# A minibinder for the basic face of a bacterial YlxR domain-containing protein

Arginine and lysine make an awkward surface to bind. Their side chains are long, flexible and well solvated, so a partner has to pay for ordering them and displacing their water. This site on a bacterial YlxR domain-containing protein is crowded with both, spread over strands, loops and helices.

The target sequence is: MAKTRHIPERRCVACGQKLPKRDLIRVVRTPQGTVTVDPTGKGAGRGAYICTSSDCWSKGLSKGNLDRSLAVSISAEDRDRILDFYRQHVSGTTVTTQ

The starting minibinder, 79 residues long, is: GRELEYYLRYFNDYWDSAEAMDRFLARLARRGSPEGRRLARLHRRGEDIAPLARRLARRYPREFVAAMREFAREQFENQ

Folding the sequences together gives this model.
Amino acid sequence: MAKTRHIPERRCVACGQKLPKRDLIRVVRTPQGTVTVDPTGKGAGRGAYICTSSDCWSKGLSKGNLDRSLAVSISAEDRDRILDFYRQHVSGTTVTTQ
Amino acid sequence: GRELEYYLRYFNDYWDSAEAMDRFLARLARRGSPEGRRLARLHRRGEDIAPLARRLARRYPREFVAAMREFAREQFENQ
Repeated sequence: MAKTRHIPERRCVACGQKLPKRDLIRVVRTPQGTVTVDPTGKGAGRGAYICTSSDCWSKGLSKGNLDRSLAVSISAEDRDRILDFYRQHVSGTTVTTQ
Repeated sequence: GRELEYYLRYFNDYWDSAEAMDRFLARLARRGSPEGRRLARLHRRGEDIAPLARRLARRYPREFVAAMREFAREQFENQ
């Protein structure tokens, strides 16, 4: 029967769970080929969404889920920046300055 | 506002993920659109086809609106 007609959902690239997109974090491959976190959701480029679970971020970065979804080999520099974002803003863990 | 502009805004706000774009392009291709089939192939190859899709929507607004109306309906019914 009819489903609730409410907010757009996106699927987490790692676990496949559908959640409201404001509860997910967008990672984008920019037109220049750089891969970065897009907290506003407005960045240009091909995107993928991931939930805030530490397991999902581990799978997204180390198991190739993001690479496949974005159709790019994510550079080590970009992986480090994405991991730093996670540690500082997603996990609730205070990031030690490096 | 205008139906095309509504669905262009919906397109920009809804297909910010490769997965969502893939689902829309499958729908457009099933409507018999040769352009839809080409976009679907480019997307599967990893291209960011959103700019091209916007240009095609303006060239073929009735086809785009029809496909978008169906896609939007599906997003609320396929749970």

All the structures and all the shifts in binding described here come from prediction, with nothing measured.

In the starting model, the end of the binder's first helix, the following loop and the start of helix 2 lie against target Arg10, Lys21, Arg26, Gly47 and Tyr49. The end of helix 3 and its loop meet target Arg29, Gly45 and Arg46, while helix 5 reaches target His6. Each candidate makes one change to the template, meaning the best binder design so far.

## The first loop and helix 2

The p.Asp16Glu variant is predicted to bind far more weakly than the template. Binder Asp16, in the first loop, forms salt bridges with target Arg10 and Lys21, makes a backbone hydrogen bond to Arg26, hydrogen-bonds to Tyr49, and rests against both Arg26 and Tyr49. With glutamate, the model cannot place the binder reliably. The charge is conserved, so the extra methylene probably carries the carboxylate out of register with its partners.

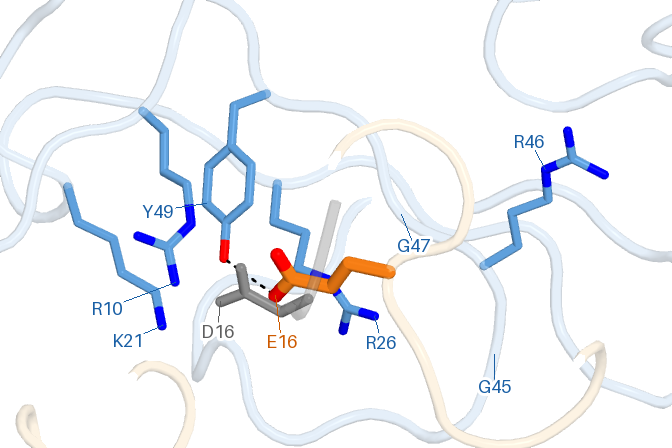
The p.Asp16Glu change, with the old side chain in gray, the new one in orange, and target residues including Arg10, Lys21, Arg26 and Tyr49 in blue. In every panel, a dashed line is a polar contact in that particular model; the text counts only contacts that most of the models share.

Swap in p.Arg23Glu, on helix 2, and predicted binding ends up far stronger. Binder Arg23 holds a positive charge close to target Arg11. Glu23 makes no persistent contact, and binder Tyr14 even stops leaning on target Pro8 and Arg10, so the gain most likely comes from relieving repulsion and better complementing a basic surface. This candidate becomes the template.

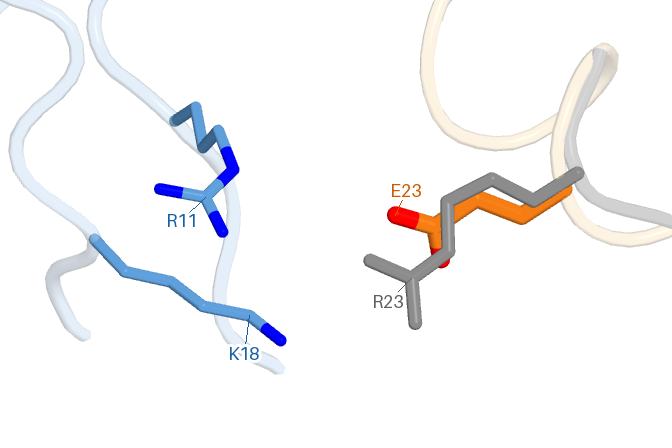
The p.Arg23Glu change, shown with target Arg11 and Lys18.

## The end of helix 3 and its loop

Checked in silico, p.His43Phe looks like a large downgrade. Binder His43, on helix 3, hydrogen-bonds to target Arg46 through both backbone and side chain, whereas the phenylalanine variant has no dependable docking. Phenylalanine keeps a flat ring but lacks the imidazole nitrogens, which suggests that ring shape alone is insufficient.

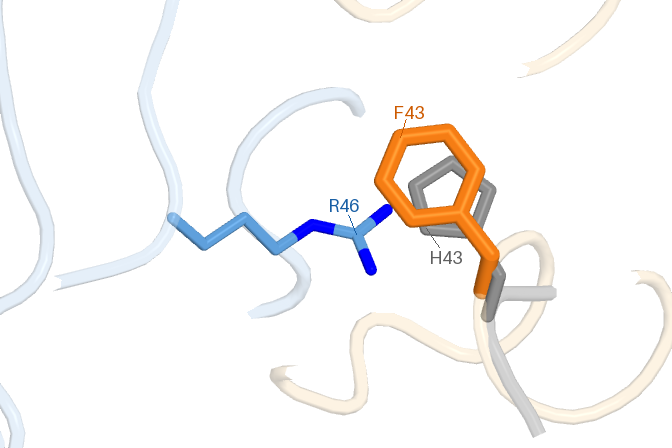
The p.His43Phe variant laid onto the template's pose, beside target Arg46.

The p.Gly46Gln variant is expected to bind much more weakly than the template. Binder Gly46, in the loop after helix 3, makes a backbone hydrogen bond to target Arg29; with glutamine there, no convincing complex emerges. Glycine allows backbone angles that other residues resist, and the turn may need those angles or simply lack room for a side chain.

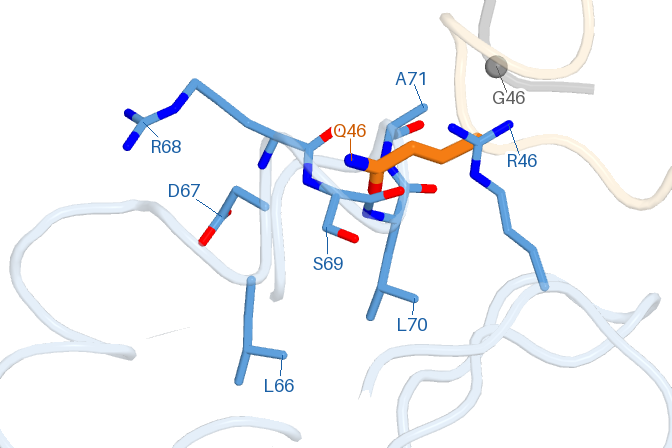
The p.Gly46Gln variant laid onto the template's pose, with target Arg46 and Leu66 through Ala71.

## Around target Arg10 and Arg11

Put p.Ser17Tyr into the first loop and the design ends up a far weaker binder in the model. Binder Ser17 sits against target Tyr49. Tyrosine keeps that contact, lies against target Arg10 and hydrogen-bonds to the backbone of target Arg11, while binder Tyr14 regains its packing on Arg10. But the binder shifts: its Asp13 loses a backbone hydrogen bond to target Lys21, and its Asp16 and Glu19 no longer pack against target Tyr49 and Arg11, respectively. The ring seems to win its contacts at its neighbours' expense.

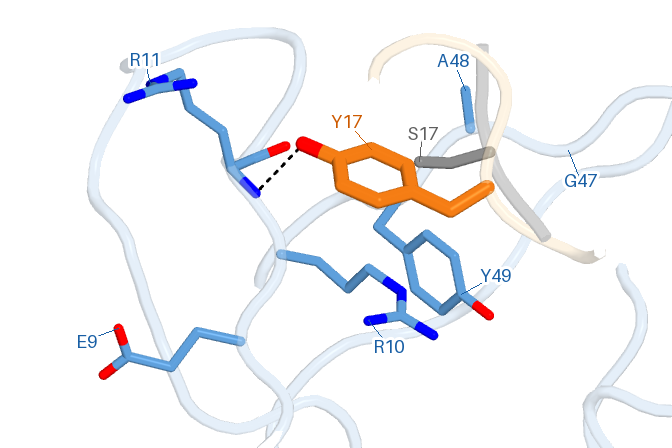
The p.Ser17Tyr change among target residues including Arg10, Arg11 and Tyr49.

By computation, p.Glu19Asp looks like a downgrade. Binder Glu19, on helix 2, lies along target Arg11 and forms a salt bridge with it. The shorter aspartate hydrogen-bonds to target Ser69 instead. Binder Glu23 takes over the bridge to Arg11, and binder Asp13 loses its backbone bond to target Lys21. Glutamate's length apparently supplies packing and charge pairing together, which the replacement bridge does not match.

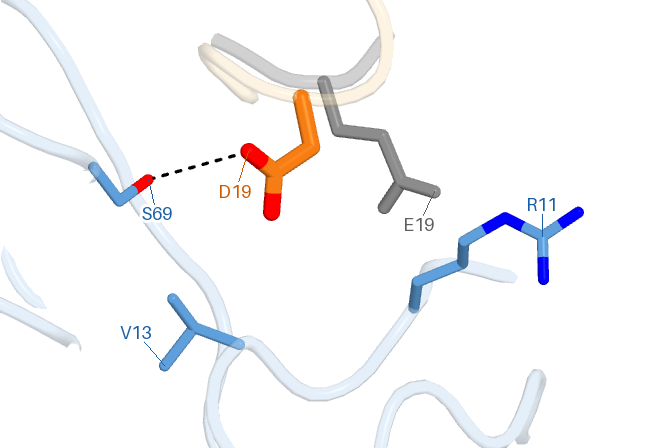
The p.Glu19Asp change with target Arg11, Val13 and Ser69.

The p.Gln75Glu variant is predicted to bind more strongly than the template. Binder Gln75, on helix 5, has no lasting contact with the target, but glutamate settles against target Pro8 and forms a salt bridge with Arg10. The side chains are nearly the same size, so charge is the likely cause. The change joins p.Arg23Glu in the template.

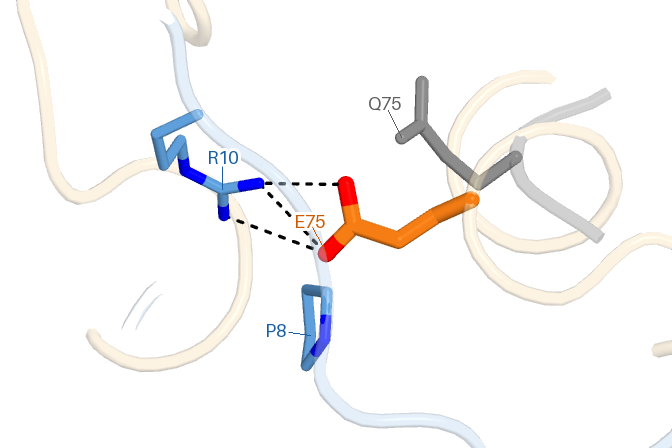
The p.Gln75Glu change near target Pro8 and Arg10, with the previous binder laid onto the new pose.

## Side chains on the helices

Modelled on this updated template, p.His43Phe again looks like a severe downgrade. The template has the hydrogen bonds from binder His43 to target Arg46, while the variant cannot be docked with confidence. The added salt bridge on helix 5 evidently does not compensate.

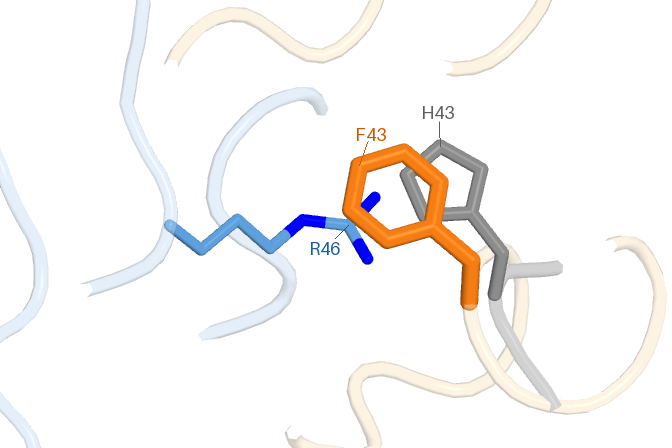
The p.His43Phe variant superimposed on the updated template's pose, with target Arg46.

Swap in p.Asp13Glu, on helix 1, and predicted binding ends up weaker. Either residue makes backbone hydrogen bonds to target Arg10 and Lys21 and a salt bridge with target Lys42. Farther off, binder Glu75 loses its packing against target Pro8, and binder Gln79 comes to rest on target His6. These contacts do not clearly explain the loss.

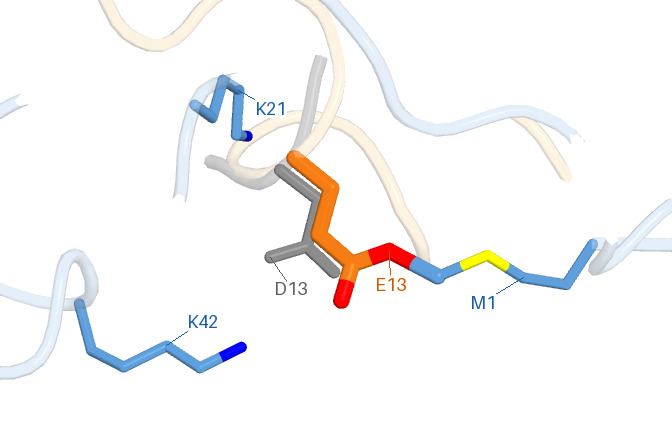
The p.Asp13Glu change with target Met1, Lys21 and Lys42.

The p.Glu19Gly variant is expected to show far weaker binding than the template. Glycine removes the side chain that packs and pairs with target Arg11, and the binder's placement becomes uncertain. As with aspartate, the reach to Arg11 seems to matter, and glycine may also loosen helix 2.

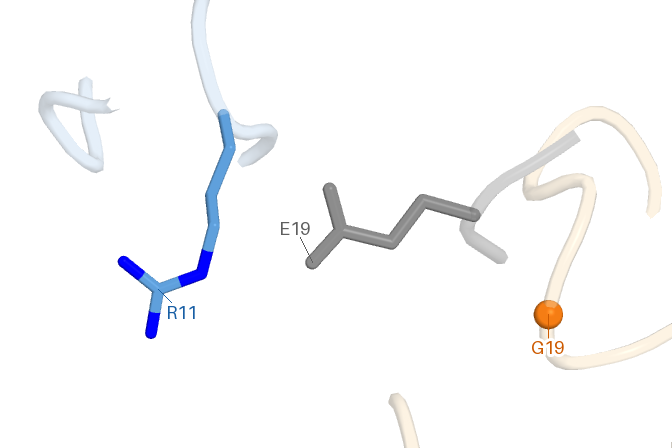
The p.Glu19Gly change beside target Arg11.

Introduce p.Leu56Ile on helix 4 and computed binding ends up much weaker. Neither residue touches the target consistently, so the contacts offer no explanation. Possibly the β-branched isoleucine disturbs the helix or the binder's internal packing.

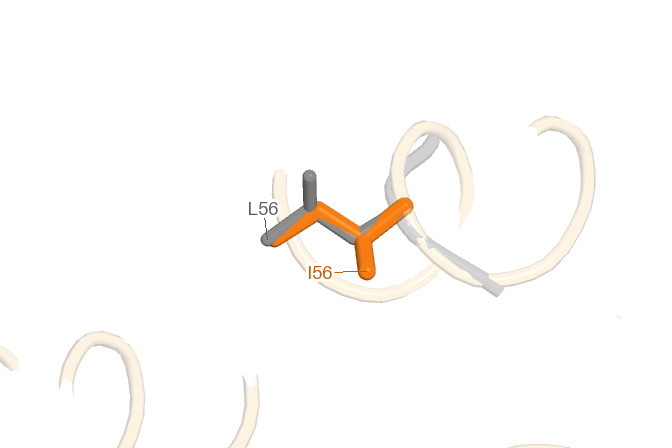
The p.Leu56Ile change, with no target residue near enough to be drawn.

Checked in silico, p.His43Arg looks like a major step down. In place of the histidine's hydrogen bonds to target Arg46, there is no reliable bound arrangement. Like phenylalanine, arginine presumably cannot reproduce the imidazole's bonding geometry, and it also brings positive charge toward a target arginine.

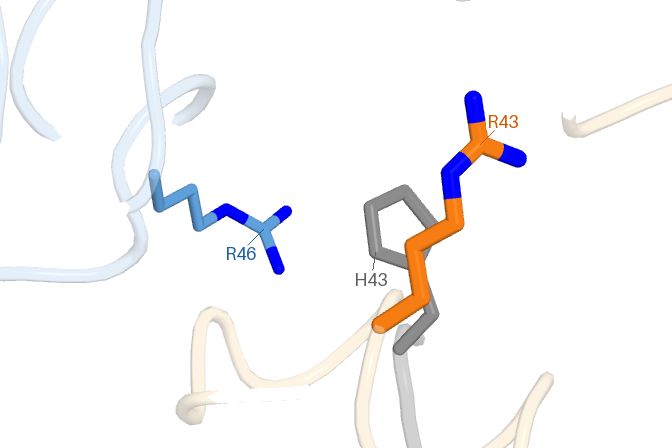
The p.His43Arg variant laid onto the template's pose, next to target Arg46.

## The patch around target Tyr49 and Arg10

The p.Asp16Gly variant is predicted to bind far more weakly than the template. It deletes the carboxylate that links target Arg10, Lys21 and Tyr49, and the model finds no settled complex. Taken with the glutamate result, this argues that the first loop needs an acid of just aspartate's length.

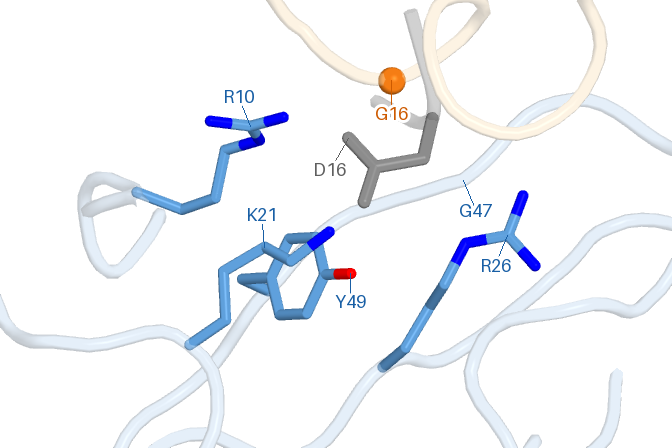
The p.Asp16Gly variant laid onto the template's pose, with target Arg10, Lys21, Arg26, Gly47 and Tyr49.

Swap in p.Ser17Asn and the design ends up, by prediction, a much weaker binder. Serine tucks against target Tyr49, whereas asparagine leaves the docking unresolved. Both asparagine and tyrosine are larger than serine, so limited space is a reasonable reading of both results.

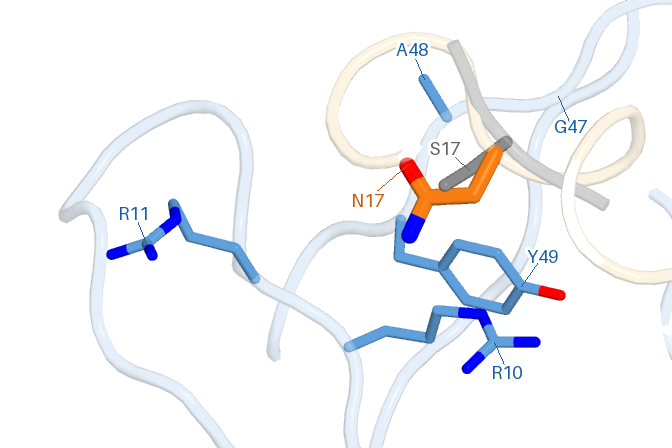
The p.Ser17Asn change with target Arg10, Arg11, Gly47, Ala48 and Tyr49.

In the calculation, p.Glu75Asp looks like a wash. Aspartate keeps the salt bridge from helix 5 to target Arg10 but gives up the packing against target Pro8, suggesting that the charge pair is what counts here. The template retains Glu75.

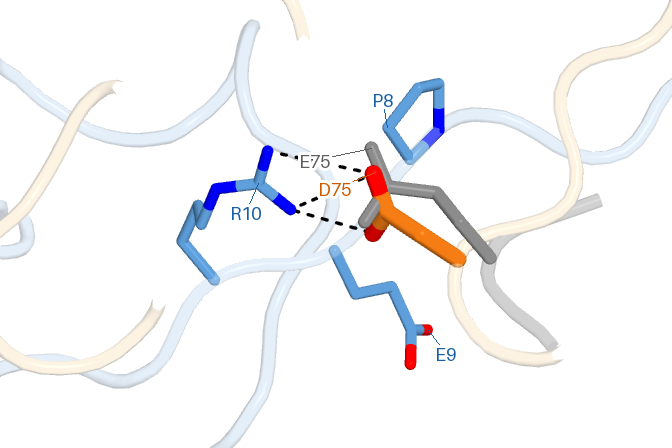
The p.Glu75Asp change with target Pro8, Glu9 and Arg10.

## Opposite target Arg29 and Arg46

Made on the template that now carries Glu75, the p.Gly46Gln variant is again expected to bind far more weakly. Glycine's backbone bond to target Arg29 gives way to a complex too uncertain to interpret, consistent with a turn that has little tolerance for a side chain.

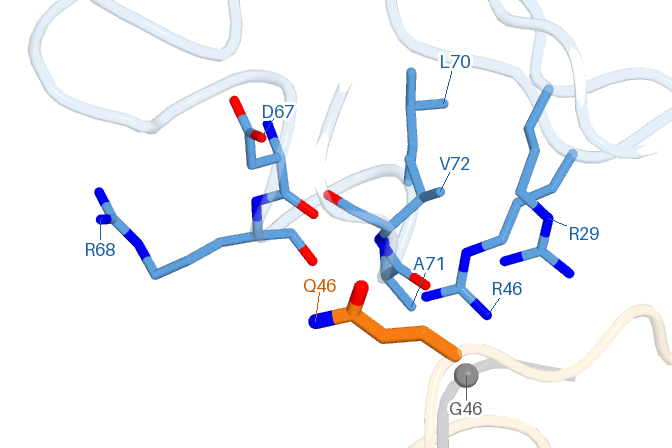
The p.Gly46Gln variant laid onto the template's pose, with target residues including Arg29, Arg46, Leu70 and Ala71.

Put in p.His43Asp and modelled binding ends up far weaker. Where histidine hydrogen-bonds to target Arg46, aspartate forms salt bridges with target Arg29 and Arg46 and a backbone hydrogen bond to Arg29. Binder Asp22 also pairs with target Arg46. However, the binder moves, losing the backbone bonds from its Asp13 to target Lys21 and from its Tyr14 to target Arg10, along with the bridge from its Glu19 to target Arg11. The new charge pairs appear to draw it out of a better overall fit.

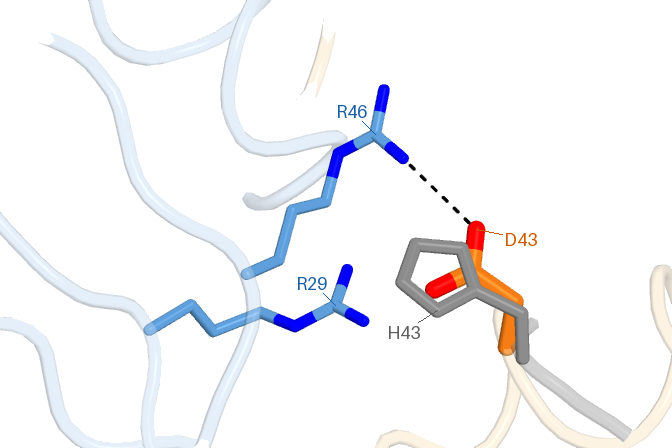
The p.His43Asp change with target Arg29 and Arg46, the previous binder laid onto the new pose.

## The whole interface

The best design carries p.Arg23Glu and p.Gln75Glu. It is predicted to bind far more strongly than the starting design, and its interface is modelled with confidence.

Its sequence is: GRELEYYLRYFNDYWDSAEAMDEFLARLARRGSPEGRRLARLHRRGEDIAPLARRLARRYPREFVAAMREFAREEFENQ

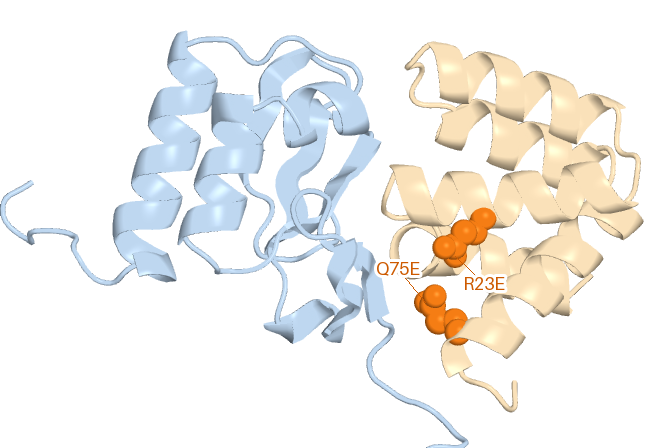
The final complex, with the target in pale blue, the binder in pale orange, and binder Glu23 and Glu75 as orange spheres.

The predictions favor a binder that meets this basic face with well-placed acids. At the centre they favor Asp16, facing target Arg10, Lys21, Arg26 and Tyr49, with a small Ser17 beside it and binder Ala18 bonded backbone to backbone with target Gly47. Length matters on either side: aspartate is preferred at binder position 13, and glutamate at 19, where it reaches target Arg11. Binder position 23 does better with glutamate than arginine, and position 75 accepts either acid as a partner for target Arg10, while binder Phe76 rests on target His6 and Pro8.

Opposite target Arg46 and Arg29, the models favor a hydrogen-bonding histidine at binder position 43 and glycine at 46; away from the interface, they prefer leucine to isoleucine at 56. They argue against positive charge near the target's arginines, added bulk at binder positions 17 and 46, and trimming the acids at 16 and 19. Even an extra salt bridge is disfavored when it comes with a shift that breaks contacts elsewhere.